# Reshaping a nanobody against a UTRA domain

Let's begin with the surface our nanobody covers: a patch of β-strands and a neighbouring loop on a UTRA domain-containing protein from Lactobacillus helsingborgensis. Aromatic and aliphatic side chains lie exposed here, with charged residues among them.

Here is the target: MAESGWIETGRIHYGSDNPYYFEIYHFEKEYLPETLNRNFSEESLRVFLDKTYNIQWSYALQESHSIVSDKQISELLKVEQGTLILWIKRVSFDIHDSPREYVNTYYLADKYYLEIELTI

And here is our starting binder: EVQLVESGGGVVQPGGSLRLSCAASGSDFRALISAWYRQAPGKQRELVALIADGDFIYSADSVKGRFTISRVNAKDTVYLQMNSLRPEDTALYYCYMLLKVGGSFDDYWGQGTLVTVSS

Computed backbone of the complex, before any changes:
């Protein structure tokens, strides 16, 4: 019997002593035992899943939003409400066009920037 | 227990329009992702349009400007408005949803609804 379902997990990332972003991951339960035993950056997690579970990643769809922190975000990041947040939403797909990961990441905007290289 | 039911497929002439709908049945749930995929004979299934959290909207380049995904939260229904249909849009169209149901998250696929565009 195949185990189905997805899990939601949250991570807060610290610079020195203070948080500077947090993320909410959604991914399939079958990866849970190995994933829980490791600390990952977002990029490291994808590399791990590819190598360990043969998720052949293909592409991602991303939106980037500027918002102000609500009570919950502010408590998690230890900032005042109304602090400028860079909010990244991403869905990642394998080579079969299947969604395998959905992530929401909230960065303190004054401590992070999004770098994009465009080629045509 | 959750079931996705597609409707609205059919046969239409080039330049015509169809509106696909996909209803999620069951108890309380929250959709994180809703999407339409299509698969033409002999081809791989491809993403057509996606809506995440109700405000992240994507459409594939091949349908951009012609197809519009939308969601009505009160009805737990996602729609695909398909305008200016072309023969290459002929495919079996599948609804996909990633749903939070109670404390659990699961993805669901519909059985598909056929769209045929021919003169």
């Amino acid at each position: 019997m195949a185990e189905s379902g997805w899990i939601e997990t949250g991570r807060i990332h610290y610079g020195s002593d203070n948080p500077y972003y947090f993320e909410i991951y959604h991914f399939e339960k079958e990866y849970l035992p190995e994933t829980l035993n490791r600390n990952f950056s977002e990029e490291s997690l994808r590399v791990f899943l590819d190598k360990t579970y043969n998720i052949q990643w293909s592409y991602a769809l991303q939106e980037s939003h500027s918002i102000v922190s609500d009570k919950q975000i502010s408590e998690l990041l230890k900032v005042e409400q109304g602090t400028l947040i860079l909010w990244i939403k991403r869905v990642s797909f394998d080579i079969h066009d299947s969604p395998r990961e959905y992530v929401n990441t909230y960065y303190l905007a004054d401590k992070y920037y999004l770098e994009i290289e465009l080629t045509i | 227990e959750v079931q996705l039911v597609e409707s609205g497929g059919g046969v239409v002439q080039p330049g015509g329009s169809l509106r696909l709908s996909c209803a999620a049945s069951g108890s309380d749930f929250r959709a994180l992702i809703s999407a339409w995929y299509r698969q033409a004979p002999g081809k791989q299934r491809e993403l057509v349009a996606l809506i995440a959290d109700g405000d992240f909207i994507y459409s594939a380049d091949s349908v951009k400007g012609r197809f519009t995904i939308s969601r009505v939260n009160a009805k737990d229904t996602v729609y695909l408005q398909m305008n200016s249909l072309r023969p290459e849009d002929t495919a079996l169209y599948y609804c996909y949803m990633l749903l939070k149901v109670g404390g659990s998250f699961d993805d669901y696929w519909g059985q598909g609804t056929l769209v045929t565009v021919s003169s």

We number sequentially along each chain, without an antibody numbering scheme. The binder's CDR1 and CDR2 loops meet target Tyr102, CDR3 lies against target Trp6, and the framework reaches the target loop around Asp97.

Every structure we discuss, and every verdict on whether binding rises, falls or stays put, is computed rather than measured. Replacements are always in the binder, and each mutant is built on the best design so far, the current lead.

## 1. Asp53→Gln and Asp55→Gly

In CDR2, Asp53 hydrogen-bonds to target Tyr102, while Asp55 forms a salt bridge with target Lys89. Replacing both is likely, relative to the current lead, highly detrimental to predicted binding. No reliable pose emerges, so we can only suspect that one of these acids matters.

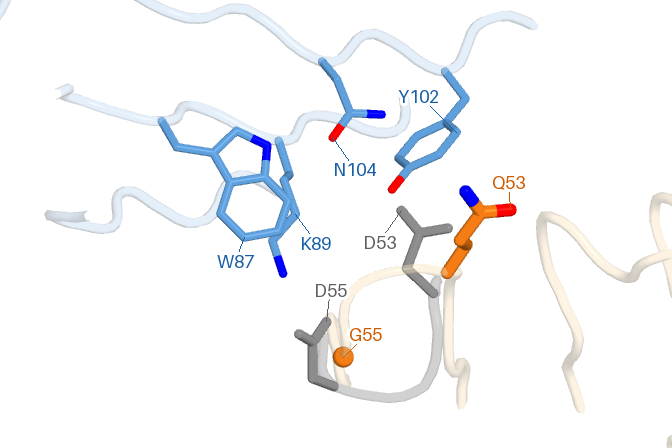
Asp53→Gln and Asp55→Gly, old side chains gray and new ones orange, with target residues including Lys89 and Tyr102 in blue. These views use one predicted model apiece and draw its polar contacts as dashes; only those that persist from model to model count as bonds in the text.

## 2. Phe56→Tyr and Asp107→Glu

Phe56 in CDR2 rests on target Leu61, Gln62, Glu63 and Lys89; Asp107 in CDR3 sits near the like-charged target Glu28. When these replacements enter the current lead, predicted binding declines. The mutant's placement is uncertain. Perhaps the added hydroxyl fits poorly, or the longer acid meets more repulsion.

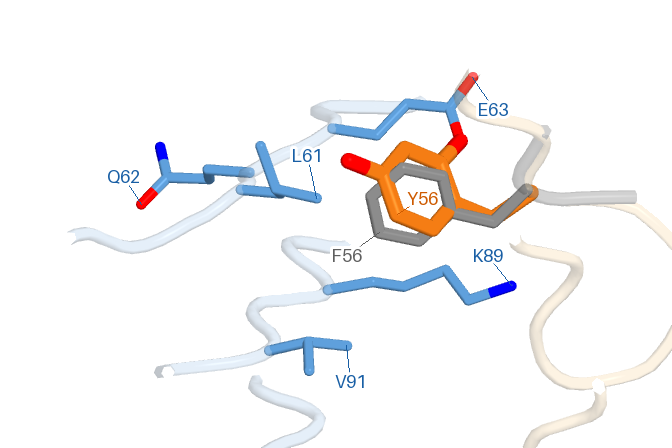
Phe56→Tyr with target Leu61, Gln62, Glu63 and Lys89.

## 3. Ala52→Val and Asp55→Gly

Ala52 in CDR2 touches target Tyr102, and binder Asp55 pairs with target Lys89 close to target Glu63. Per the model, these replacements probably leave affinity about the same, so we keep the current lead.

Val52 still touches the tyrosine, and Gly55 makes no lasting contact. The salt bridge seems dispensable here, possibly because removing the acid also removes a repulsion. That turns our suspicion in mutant 1 toward Asp53→Gln.

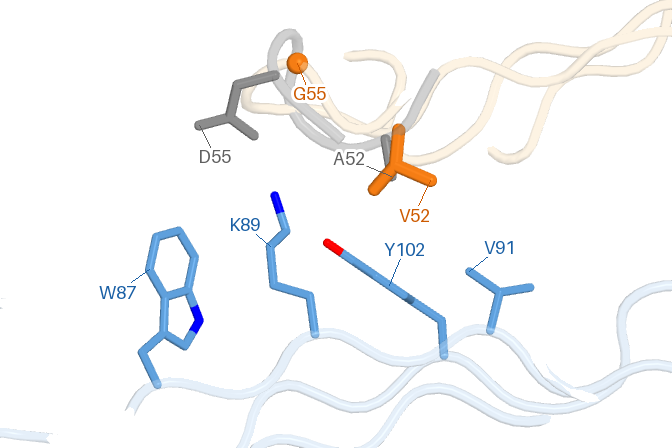
Ala52→Val and Asp55→Gly with target Lys89, Val91 and Tyr102.

## 4. Ala52→Val and Asp53→Val

Both original residues contact target Tyr102, the aspartate with a hydrogen bond. Relative to the current lead, the two valines make the modelled interaction much weaker. We have no dependable structure, but Val52 is tolerated in mutant 3, so the likelier cause is Val53, whose side chain cannot hydrogen-bond.

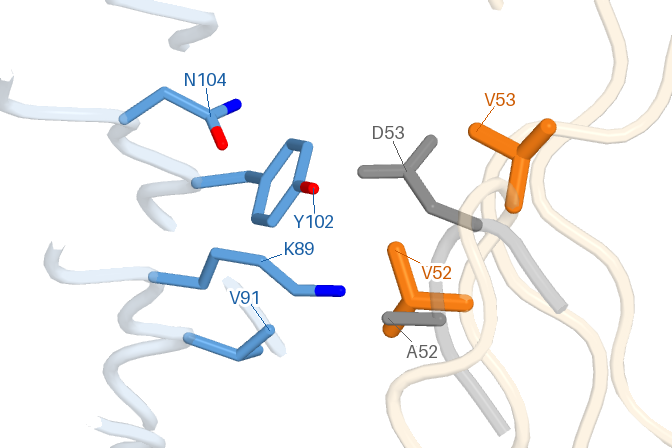
Ala52→Val and Asp53→Val with target Lys89, Tyr102 and Asn104.

## 5. Ile57→Lys and Leu98→Glu

Ile57 in CDR2 only grazes target Glu63, whereas Leu98 in CDR3 leans on target Trp6. Following these replacements, the complex shows impaired binding in the prediction. Its geometry is unresolved, though pressing a carboxylate against a tryptophan plausibly costs both hydration and nonpolar contact.

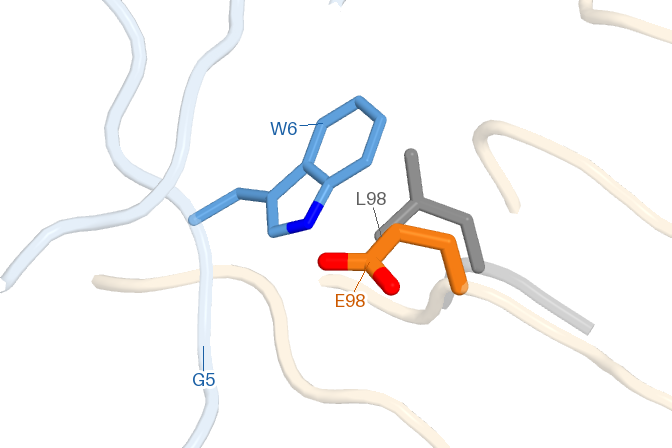
Leu98→Glu with target Gly5 and Trp6.

## 6. Ala52→Gly and Phe105→Ser

Binder Ala52 meets target Tyr102. Phe105 in CDR3 lies against target Trp6, Glu8 and His26, and pairs its backbone with that tryptophan's. This mutant's computed binding is weaker than the current lead's. Its contacts cannot be assigned with confidence, but both side chains shrink, so lost packing is a reasonable guess.

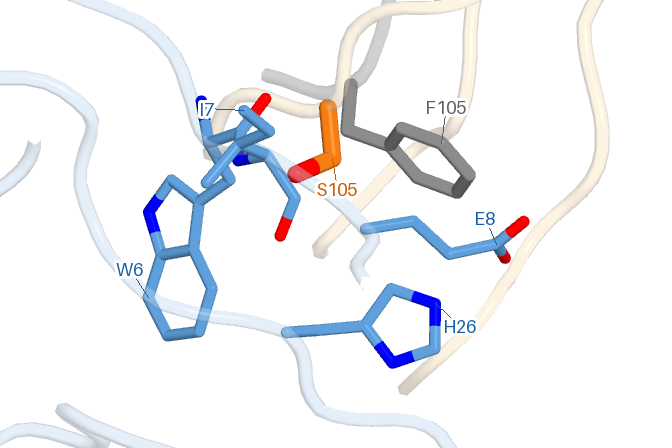
Phe105→Ser, laid onto the earlier design's pose, with target Trp6, Glu8 and His26.

## 7. Leu50→Thr and Asp106→Asn

Leu50 in CDR2 sits against target Phe93, and Asp106 in CDR3 hydrogen-bonds to the backbone of target Gly5. These replacements are expected to be very damaging to binding relative to the current lead. No trustworthy pose results. Threonine may be too short and polar for the phenylalanine, although we cannot separate the two changes.

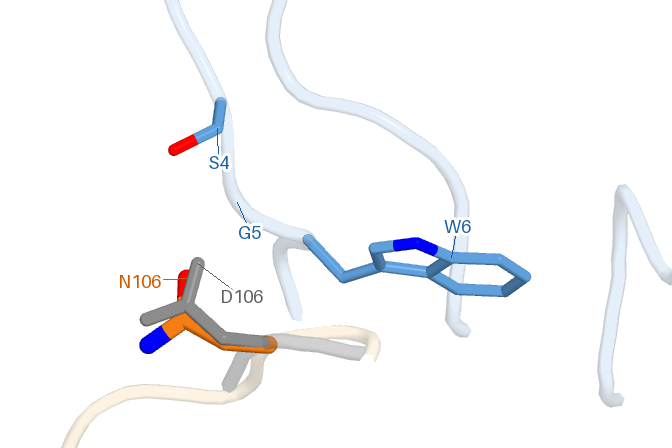
Asp106→Asn, laid onto the earlier design's pose, with target Ser4, Gly5 and Trp6.

## 8. Asp53→Trp and Phe56→Met

Back in CDR2, Asp53 bonds to target Tyr102, and Phe56 covers the patch around target Leu61. When we introduce this pair into the current lead, predicted binding falls sharply. The model finds no convincing arrangement. Trading a small acid for a bulky ring could be responsible; the methionine's part is unclear.

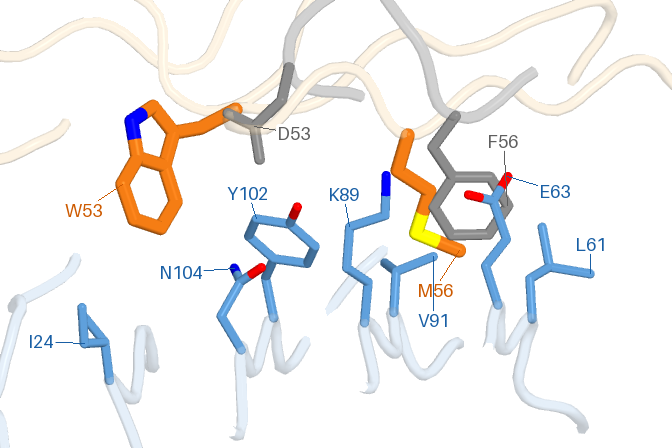
Asp53→Trp and Phe56→Met with target Leu61, Lys89 and Tyr102.

## 9. Asp53→Ser and Phe56→His

The same positions, facing target Tyr102 and Leu61 respectively, now receive polar side chains. Per the model, this probably lowers affinity relative to the current lead.

The binder docks differently: Ser53 hydrogen-bonds with target Asp97 and Ser98, while His56 bonds to target Ser98 and touches target Arg100. These contacts apparently fail to make up for the original arrangement.

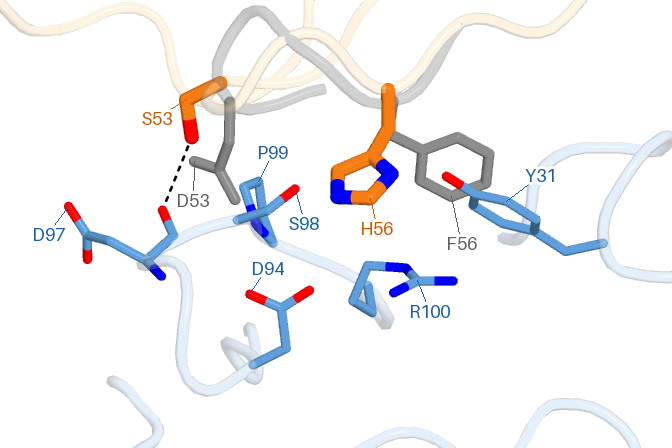
Asp53→Ser and Phe56→His, the old binder laid onto the new pose, with target Asp97, Ser98 and Arg100.

## 10. Ala52→Val and Phe56→Met

Binder Ala52 touches only target Tyr102, and binder Phe56 spans target Leu61, Gln62, Glu63 and Lys89. Relative to the current lead, these replacements make the predicted interaction stronger, and we carry both forward.

Val52 now also reaches target Val91, and Met56 keeps the phenylalanine's partners, although binder Ile33 loses its packing on target Val91 and Tyr102. A slightly larger side chain and a more flexible one may fit the strands better together. Notice that mutant 8 also carries Met56, which suggests its trouble lies with Trp53.

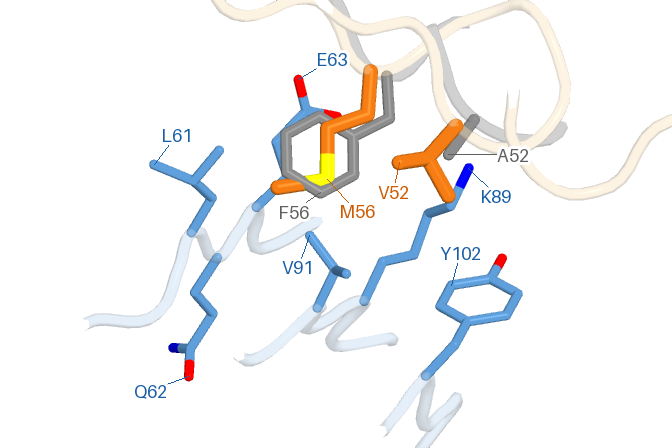
Ala52→Val and Phe56→Met with target Leu61, Lys89, Val91 and Tyr102.

## 11. Asp53→Tyr and Asp55→Glu

These two aspartates still engage target Tyr102 and Lys89, respectively. Following their replacement, the modelled complex shows severely impaired binding compared with the current lead. We get no firm pose. Losing the acid at position 53 fits our earlier results, but lengthening residue 55 may contribute.

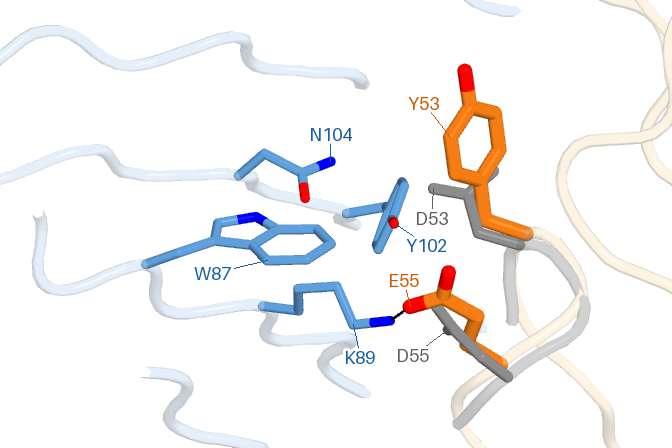
Asp53→Tyr and Asp55→Glu with target Trp87, Lys89 and Tyr102.

## 12. Asp55→Glu and Tyr96→Leu

Binder Asp55 lies near target Lys89 and Glu63, while Tyr96 in CDR3 rests on target Pro99. This mutant's predicted binding is far weaker than the current lead's. Its contacts are uncertain. Aromatic rings pack well on proline, so leucine may be a poor substitute; equally, Glu55 now appears in two heavy losses.

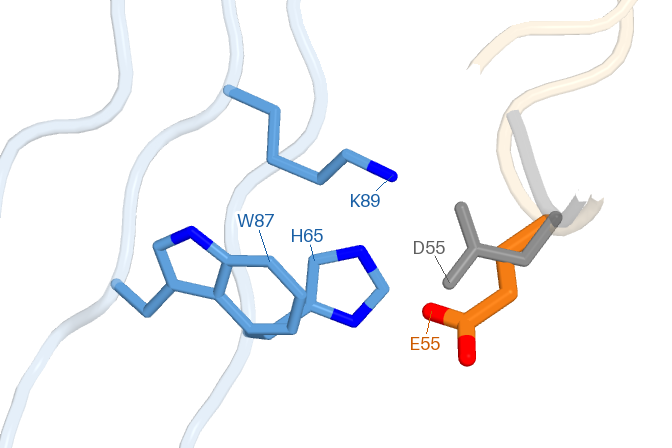
Asp55→Glu with target His65, Trp87 and Lys89.

## 13. Leu32→Asn and Asp53→Gln

Leu32 in CDR1 contacts target His26 and Tyr102, and binder Asp53 bonds to that same tyrosine. The two amides are predicted to be strongly detrimental relative to the current lead. With no settled structure, we can only infer that giving up both a hydrophobic contact and a charge around this ring is costly.

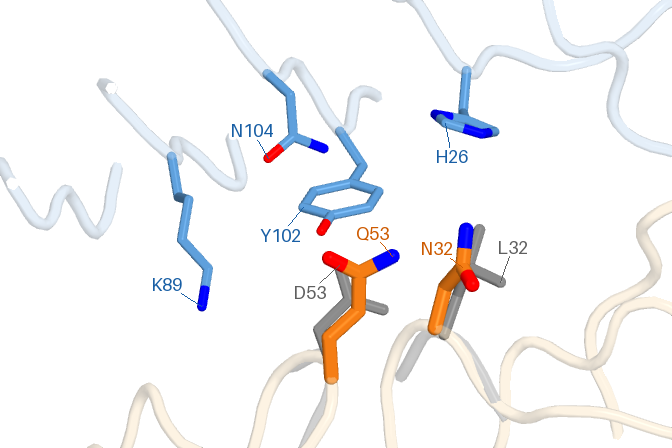
Leu32→Asn and Asp53→Gln with target His26 and Tyr102.

## 14. Leu32→Val and Leu50→Phe

Binder Leu32 bridges target His26 and Tyr102, and binder Leu50 meets target Phe93. When these replacements go into the current lead, computed binding declines.

Val32 no longer reaches the histidine. Phe50 adds contact with target Leu61, but binder Leu47 comes away from target Phe93, and binder Asp106 loses its hydrogen bond. Staying hydrophobic seems insufficient; size probably matters too.

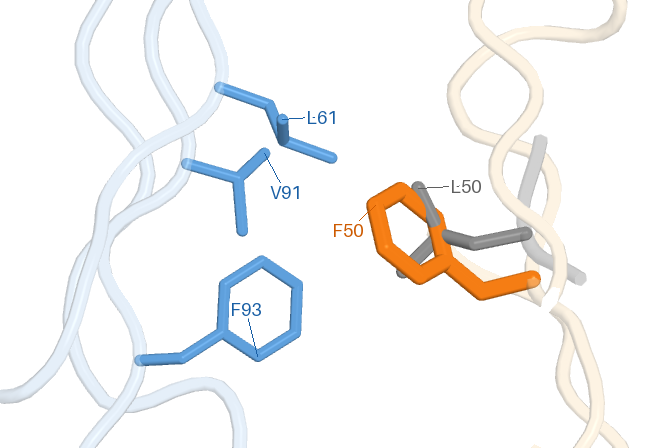
Leu50→Phe with target Leu61, Val91 and Phe93.

## 15. Asp53→Glu and Tyr108→Met

Binder Asp53 hydrogen-bonds to target Tyr102 and lies against it, while Tyr108 in CDR3 has no persistent target partner. Per the model, this pair probably boosts affinity, and the mutant becomes the current lead.

Glu53 keeps the bond to the tyrosine, and its backbone now bonds to target Lys89. Binder Ile33 regains its packing and binder Val52 meets that lysine, though binder Asp106 gives up its hydrogen bond. Met108 stays out of steady contact, so the longer acid is the likelier contributor, although it is not tested alone.

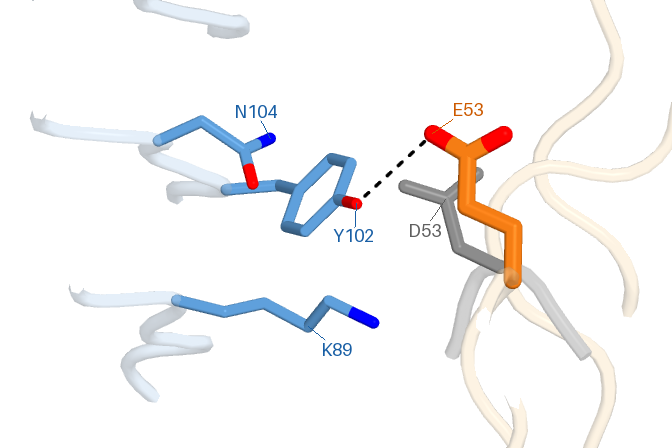
Asp53→Glu with target Lys89, Tyr102 and Asn104.

## 16. Asp106→Trp and Asp107→Ser

In CDR3, Asp106 now merely brushes target Gly5 and Trp6, while Asp107 touches and hydrogen-bonds to that tryptophan. Relative to the current lead, these replacements make the computed interaction stronger, so we keep both.

Trp106 lies over target Ser4 and Gly5. Ser107 preserves the tryptophan contacts and pairs backbone to backbone with target Ser4, as binder Trp109 now does with target Ala2. Binder Leu98 also reaches target Tyr102. Together, the replacements seem to extend a strand-like pairing along the target's N-terminus.

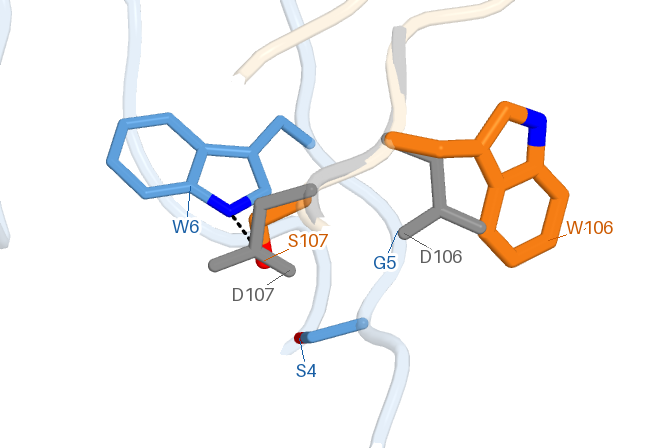
Asp106→Trp and Asp107→Ser with target Ser4, Gly5 and Trp6.

## 17. Val52→Ala and Ser107→Met

Binder Val52 contacts target Lys89 and Tyr102, and binder Ser107 bonds with target Ser4 and Trp6. Following these replacements, the complex shows greatly impaired predicted binding compared with the current lead.

Ala52 keeps only the tyrosine. Met107 loses the tryptophan and shifts its backbone pairing to target Ala2, while binder Ile33 and Leu98 both leave target Tyr102. A slipped strand register and thinner packing may share the blame.

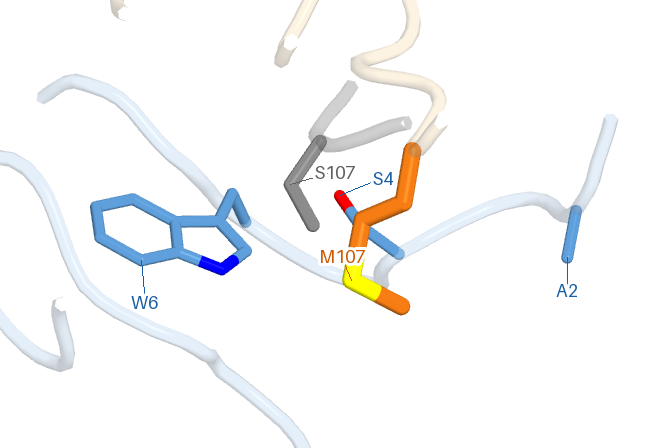
Ser107→Met with target Ala2, Ser4 and Trp6.

## 18. Val52→Leu and Leu98→Tyr

Binder Val52 sits against target Lys89 and Tyr102, and binder Leu98 against target Trp6 and Tyr102. For this mutant, modelled binding is weaker than that of the current lead.

Leu52 only skims the target. Tyr98 keeps the leucine's partners and adds a hydrogen bond to target His26, but binder Leu32 loses that histidine. The extra bulk may disturb more than it adds.

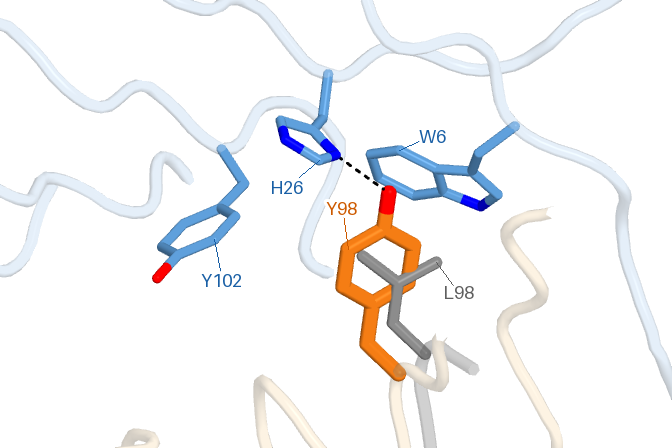
Leu98→Tyr with target Trp6, His26 and Tyr102.

## What this target wants

Our best design overall is mutant 16: EVQLVESGGGVVQPGGSLRLSCAASGSDFRALISAWYRQAPGKQRELVALIVEGDMIYSADSVKGRFTISRVNAKDTVYLQMNSLRPEDTALYYCYMLLKVGGSFWSMWGQGTLVTVSS

It carries Ala52→Val, Asp53→Glu, Phe56→Met, Asp106→Trp, Asp107→Ser and Tyr108→Met. Its predicted binding is far better than the starting binder's, with moderate confidence in the modelled interface.

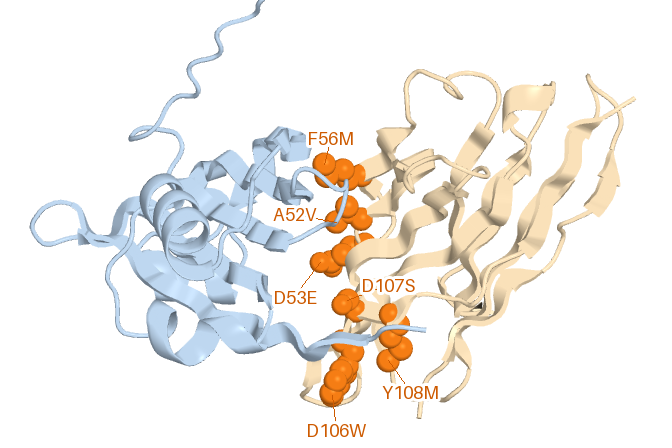
The whole final complex, target pale blue and binder pale orange, with side chains that differ from the start as orange spheres.

Because the replacements come in pairs, our lessons about single positions remain inferences. Around target Tyr102, the predictions favor an acid at binder position 53, preferably glutamate, surrounded by aliphatic side chains: binder Leu32, Ile33, Val52 and Leu98. Nearby, they favor binder Met56 over the patch around target Leu61, and binder Leu50 against target Phe93. Binder Tyr37, Leu47 and Tyr96 hold the target loop, though the first two are never varied.

Along the target's N-terminal strand, the predictions favor backbone pairing, with aromatic side chains at binder positions 105 and 106 and a small polar serine at 107.

What should we avoid in the binder? Every mutant lacking an acid at 53 is predicted to bind worse. The predictions also caution against polar replacements for its hydrophobic contacts, glutamate at 55, and extra bulk at 50, 98 or 107, or beyond valine at 52.